Tuning a minibinder against an ArsR-type helix-turn-helix domain

The target was an HTH arsR-type domain-containing protein from Pseudomonadota, and the sequence used may be just one domain of it. The site was a largely helical, hydrophobic surface formed by stretches near both ends of the chain, and the binder was an 87-residue minibinder. Every structure and every statement about binding here came from computation, not experiment.

Target sequence: MRPSTRKPSPEPAGTSAELMESASEAAAELLKAMANPQRLRVLCLLVEREMSVGEINALVPISQSALSQHLAVLRENNLVATRREAQTVFYSVADGTVHDVIEVLHRNLCGPAQG

Starting binder: PSFSERIVEQVERMGEEAIAELAPYLNPKERRELEEEIRAMMDIIKAVANNADDRDPRSRFMLQALKGGLGLVLAETAKEVKEKAAQ

The binder's second helix lay against target Leu31, Met34 and Ala35 and the stretch from Val104 to Leu109, while its third helix followed the target from Leu19 to Lys32. Each round mutated the binder and compared the result with the reference, the best design up to that point.

Round 1 looked at Gly69Thr in the third helix, where the glycine grazed target Ser24, Ala27, Ala28 and Leu31. The predicted call was a large drop in binding. The variant could not be placed reliably on the target. Glycine has no side chain and lets helices approach closely, so a branched threonine probably did not fit.

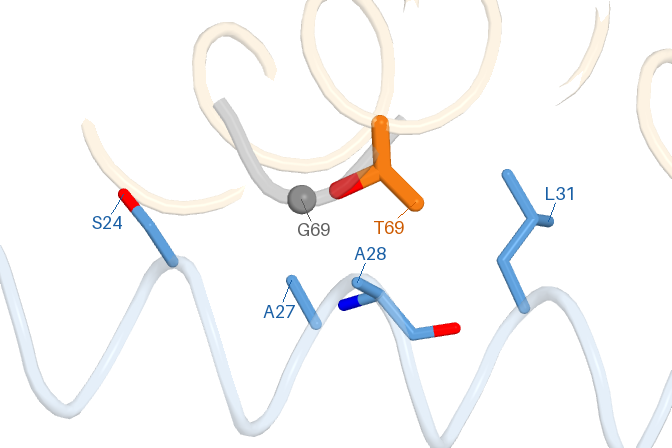
Gly69Thr beside target Ser24, Ala27, Ala28 and Leu31, with the old residue in gray, the new in orange and the target's residues in blue. Here and below, any dashes link polar atoms that lie close in one sampled model; some don't hold up in repeat predictions, and the text doesn't count them.

Round 2 tried Glu37Asp in the second helix, where the glutamate only brushed target Ala35. The binder bearing it was predicted to stick about as well as the reference, and it was not kept. The shorter aspartate had no consistent partner, suggesting that the original contact was worth little.

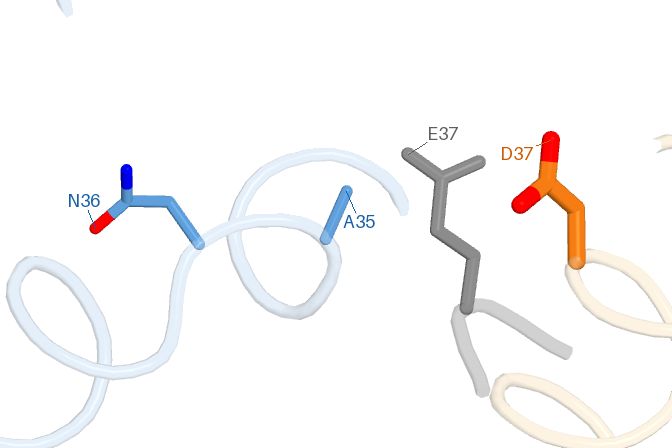
Glu37Asp near target Ala35 and Asn36.

Round 3 combined Glu37Leu and Gly69Gln, replacing the glutamate near target Ala35 and the glycine facing Ser24, Ala27, Ala28 and Leu31. With both, engagement was expected to be severely impaired. No trustworthy complex emerged. The mutations were not separated, but round 1 made crowding at position 69 the likelier cause.

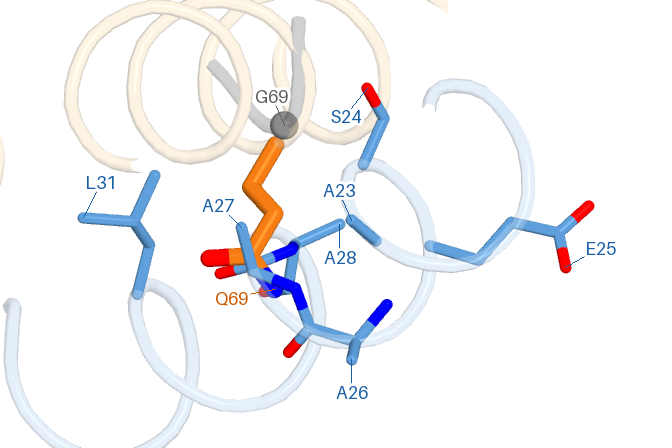
Gly69Gln, laid onto the earlier design's pose, with target residues Ala23 to Ala28 and Leu31.

Round 4 paired Leu70Gln and Val73Pro in the third helix. The leucine skimmed target Leu31, and the valine rested on Ala28 and Lys32. Predicted binding went down sharply, and the binder's placement became uncertain. Proline breaks a helix's backbone hydrogen bonding, and glutamine made a hydrophobic position polar, so either could have been responsible.

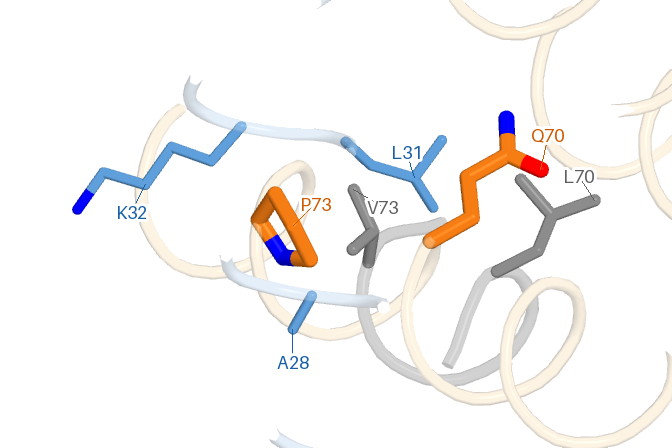
Val73Pro and Leu70Gln with target Ala28, Leu31 and Lys32.

Round 5 brought Asp43Ile and Ile45Lys to the second helix, where the aspartate lay against target Leu109 and the isoleucine against Leu31. The consequence for modelled complex formation was a large loss. Ile43 still met Leu109, but Lys45 found no lasting partner. Binder Ile44 gained target Leu40, while binder Phe61 lost target Leu19. Putting a charge where a hydrophobic side chain had covered Leu31 was a plausible cause, though it was not tested alone.

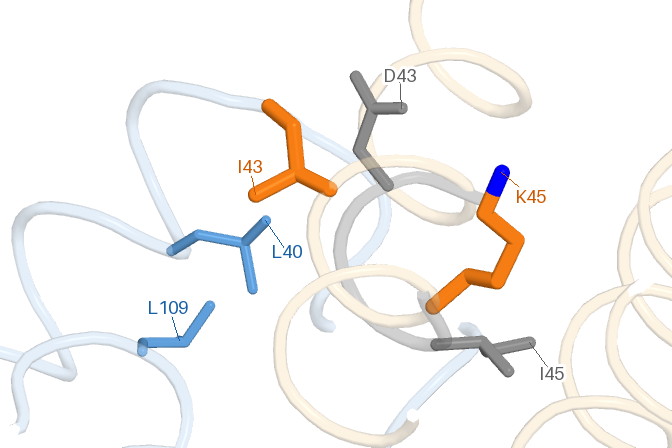
Asp43Ile and Ile45Lys with target Leu40 and Leu109, the old binder laid onto the new pose.

Round 6 examined Asn51Phe and Glu76His. The asparagine, in the second helix, touched target Val104, and the glutamate, in the third, formed a salt bridge with target Lys32. The prediction was no real change in binding, and the pair was set aside. Phe51 lay against target Asp100 and Val101, while His76 had no stable contact. Either the salt bridge mattered little or the new aromatic packing offset its loss.

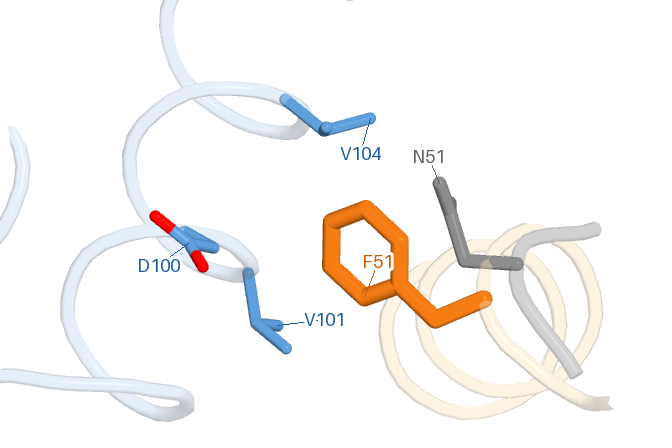
Asn51Phe with target Asp100, Val101 and Val104, the old binder laid onto the new pose.

Round 7 made Gln64Leu and Leu70Phe in the third helix, where the glutamine leaned on target Met20 and the leucine lightly touched Leu31. This binder was predicted to stick better than the reference and replaced it, carrying both mutations forward. Leu64 still met Met20, and Phe70 still only skimmed Leu31. With the partners unchanged, the gain may have come from a better hydrophobic match to methionine or from firmer packing within the binder.

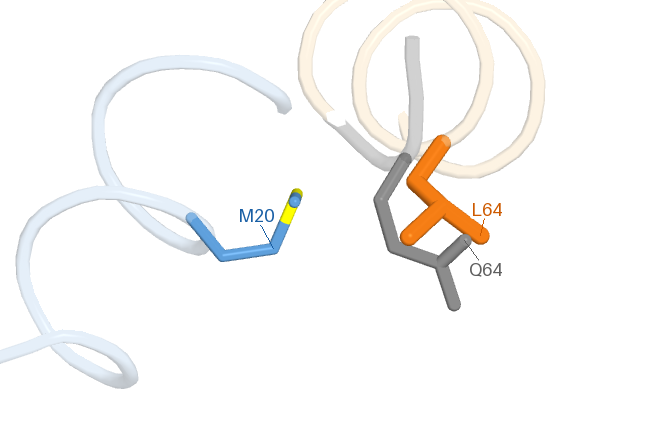
Gln64Leu beside target Met20.

Round 8 tested Met41Ser and Ala47Thr in the second helix. The methionine covered target Leu31 and Ala35, and the alanine sat against Asn108. Engagement was expected to be preserved, and the reference stayed. Ser41 kept only a faint contact with Leu31, while Thr47 met target Leu105 and Leu109. Binder Val48 gained target Val104 and Leu105, and binder Asn51 moved from Val104 to Asn108. Packing gained at one end of the helix may have balanced packing lost at the other.

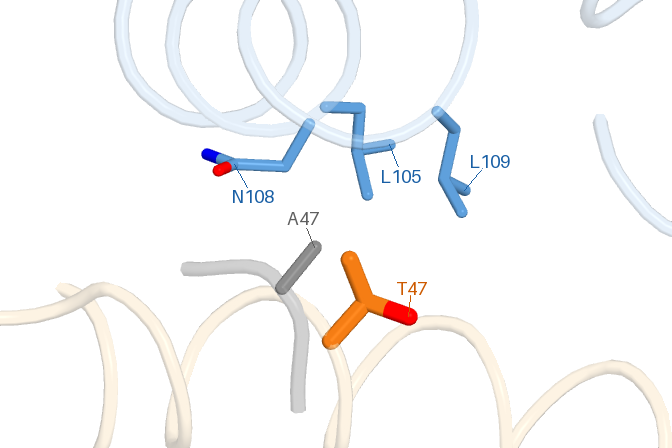
Ala47Thr with target Leu105, Asn108 and Leu109.

Round 9 turned to Gly68Asn, at a third-helix glycine that grazed target Ser24. Predicted binding stayed put, and the mutation was dropped. Asn68 brushed target Met20 and Ser24. Unlike its neighbor at 69, this position apparently had room for a side chain, although asparagine earned nothing there.

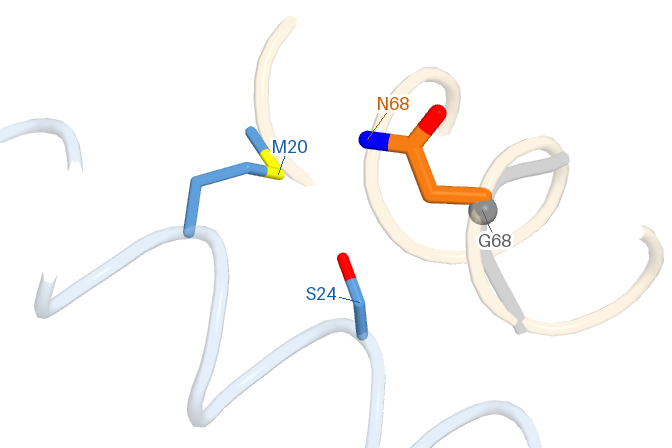
Gly68Asn near target Met20 and Ser24.

Round 10 introduced Phe61Leu in the third helix, where the ring lay across target Leu19, Met20 and Ala23. It made no appreciable difference to modelled complex formation and was not adopted. Leu61 retained only a light touch on Met20, so the ring's broader contacts seemed dispensable, at least with another hydrophobic residue in its place.

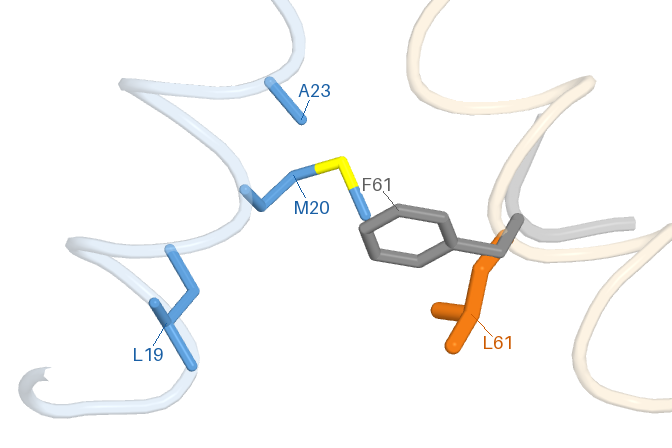
Phe61Leu with target Leu19, Met20 and Ala23.

Round 11 looked at Gly69Ser, returning to the glycine opposite target Ser24, Ala27, Ala28 and Leu31. The predicted call was much weaker binding, with no dependable binding mode. Serine is small and unbranched, which suggested that there was almost no spare room between the helices here.

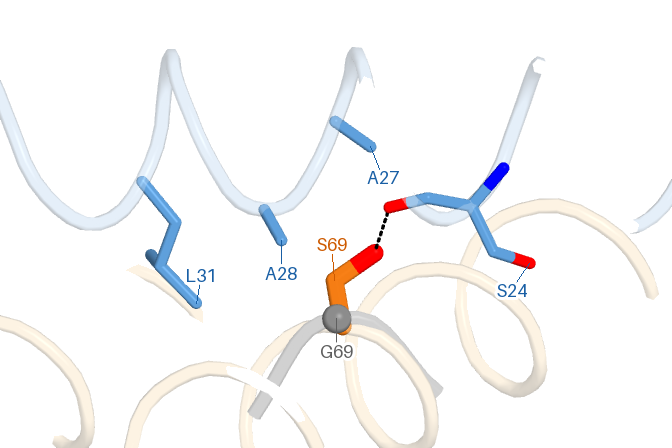
Gly69Ser facing target Ser24, Ala27, Ala28 and Leu31.

Round 12 tried Phe61Arg, again replacing the ring on target Leu19, Met20 and Ala23. The binder bearing it was predicted to stick less well than the reference. Arg61 just reached Met20, and new contacts from binder Val48 to target Val104 and Leu105, and from binder Met62 to target Val101, did not compensate. Leucine had given up the same packing without penalty, so the likely trouble was a charge beside a hydrophobic patch.

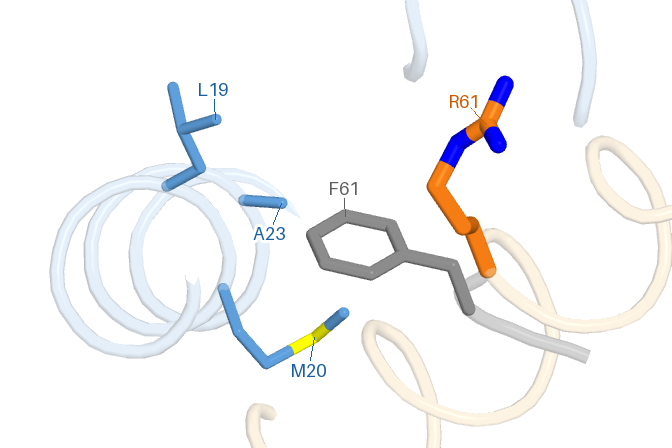
Phe61Arg with target Leu19, Met20 and Ala23.

Round 13 made Gly69Leu, at the glycine close to target Ser24, Ala27, Ala28 and Leu31. Engagement was expected to be badly impaired, and no convincing complex formed in the model. Since a hydrophobic side chain fared as poorly as polar ones, size rather than polarity appeared to be the obstacle.

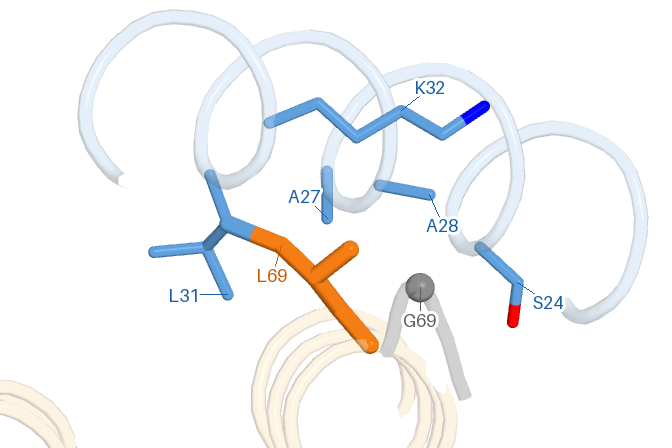
Gly69Leu with target Ser24, Ala27, Ala28, Leu31 and Lys32.

Round 14 tested Ile44Lys in the second helix, where the isoleucine nestled among target Leu31, Met34 and Leu105. Predicted binding fell steeply, and the binder had no well-defined position. This hydrophobic cluster joins the two stretches of the site, and a lysine there would probably have had to bury its charge without a partner.

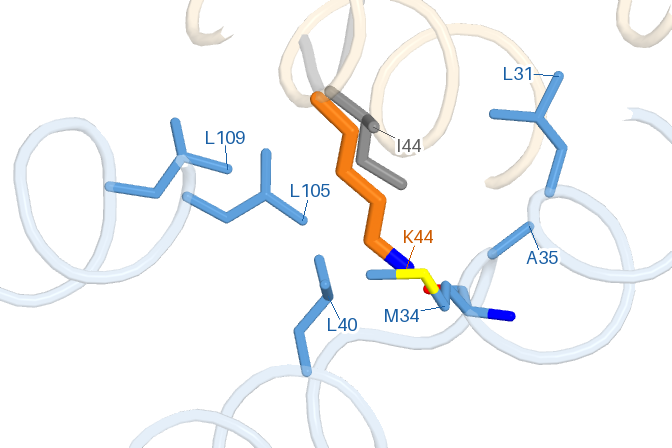
Ile44Lys, laid onto the earlier design's pose, with target Leu31, Met34, Ala35, Leu40, Leu105 and Leu109.

Round 15 combined Ala47Gln and Val73Tyr. The alanine sat against target Asn108, and the valine against Ala28 and Lys32. The modelled consequence for complex formation was a loss. Gln47 only grazed Asn108, Tyr73 kept Lys32 but not Ala28, and binder Ile44 lost target Leu105. One or both of the larger side chains may have held the helices away from the target.

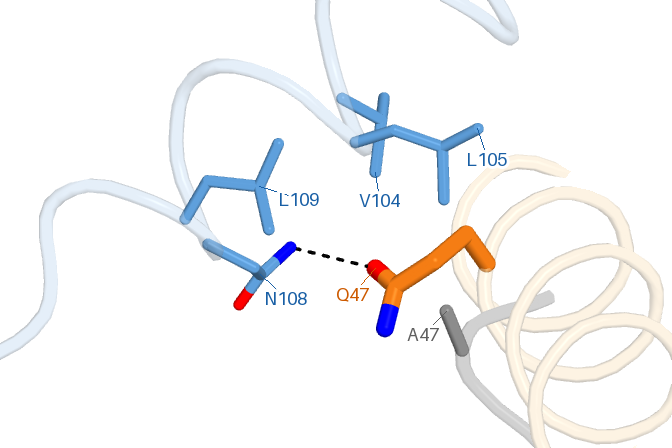
Ala47Gln with target Val104, Leu105, Asn108 and Leu109.

Round 16 examined Gly68Leu and Gly69Leu together. Both glycines lay near target Ser24, with Gly69 also near Ala27, Ala28 and Leu31. The prediction was a severe reduction in binding, without a credible docked arrangement. Gly69Leu had done this on its own, so the round revealed little about leucine at 68.

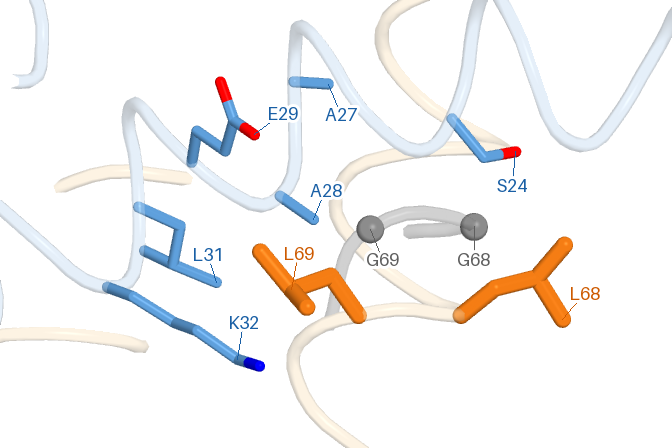
Gly68Leu and Gly69Leu with target Ser24, Ala27, Ala28, Glu29, Leu31 and Lys32.

Round 17 introduced Met62Phe in the third helix, where the methionine only just reached target Val101. The binder bearing it was predicted to hold on better and became the reference. Phe62 settled against target Thr97 and Val101. The broad, rigid ring probably filled space that the flexible methionine had left loosely occupied, and as a lone mutation it could take the credit.

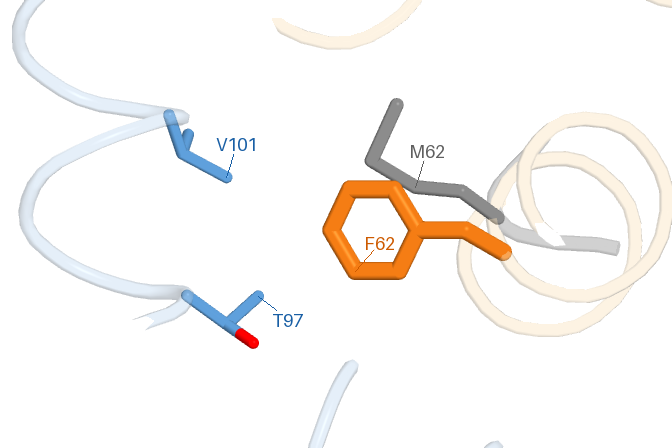
Met62Phe with target Thr97 and Val101.

Round 18 paired Glu37Gln and Phe70Met, at residues that lightly touched target Ala35 and Leu31, respectively. Engagement was expected to remain about the same, so neither was retained. Both light contacts persisted. Binder Asp43 gained target Leu109 and binder Asn51 hydrogen-bonded to target Arg107, while binder Ile45 lost Leu31 and Phe62 lost Thr97. These shifts may have cancelled out, and neither mutated position seemed sensitive to a conservative swap.

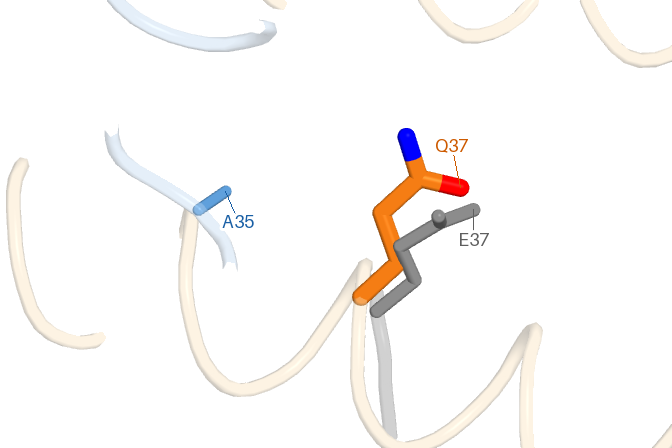
Glu37Gln near target Ala35.

Round 19 made Lys29Glu and Ala40Leu in the second helix. The lysine had no regular target partner, and the alanine rested on target Ala35. Predicted binding went up, and this variant became the reference. Glu29 also stayed clear of the target, whereas Leu40 spread across the loop residues Ala35 and Asn36 to Pro37, and binder Asp43 picked up target Leu109. The leucine's added coverage was the more obvious explanation, but an effect of the charge reversal could not be excluded.

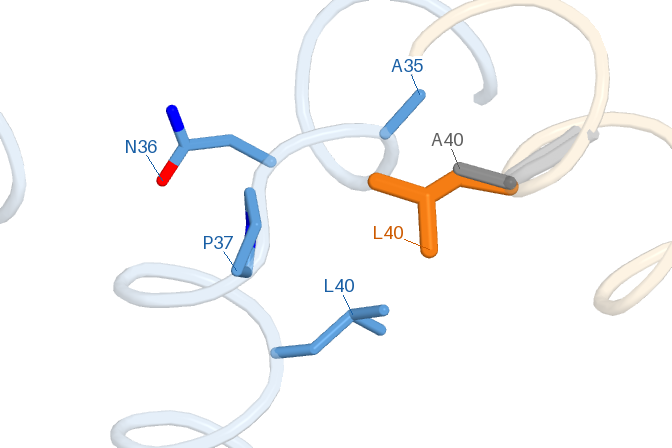
Ala40Leu with target Ala35, Asn36, Pro37 and Leu40.

That design was the best overall, carrying Lys29Glu, Ala40Leu, Met62Phe, Gln64Leu and Leu70Phe. It was predicted to bind far better than the starting binder, and its interface was modelled with confidence.

Final binder: PSFSERIVEQVERMGEEAIAELAPYLNPEERRELEEEIRLMMDIIKAVANNADDRDPRSRFFLLALKGGFGLVLAETAKEVKEKAAQ

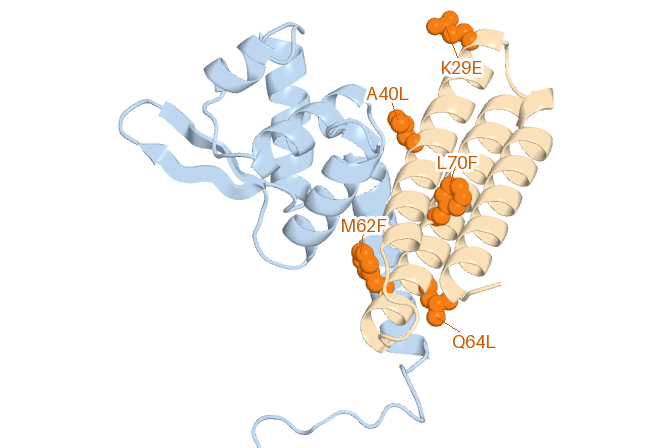
The whole final complex, with the target in pale blue, the binder in pale orange and the side chains that differ from the start as orange spheres.

For this target, the predictions favored a close-fitting hydrophobic center. Binder position 69 needed glycine against target Ser24, Ala27, Ala28 and Leu31, since every replacement tried, even serine, was heavily penalized. Position 44 called for a hydrophobic side chain such as isoleucine among target Leu31, Met34 and Leu105. Binder Met41, Ile45 and Leu66 added cover over Leu31, while Ala65, Leu72 and Val73 lined the target helix from Ala23 to Lys32.

Around that center, the predictions favored more hydrophobic coverage. The clearest case was phenylalanine at binder position 62, against target Val101. Leucine at 40, over target Ala35 to Pro37, and leucine at 64, on target Met20, were also favored, though each arrived with a second mutation. Position 61 accepted phenylalanine or leucine, and 70 accepted phenylalanine or methionine. Conservative changes at 37, asparagine at 68 and the exchange of the Glu76 salt bridge for aromatic packing at 51 brought no predicted advantage.

The predictions argued against any side chain at binder position 69 and against a positive charge at 44 or 61. On the weaker evidence of paired mutations, they also discouraged lysine at 45, proline at 73 and bulky residues at 47 and 73 together.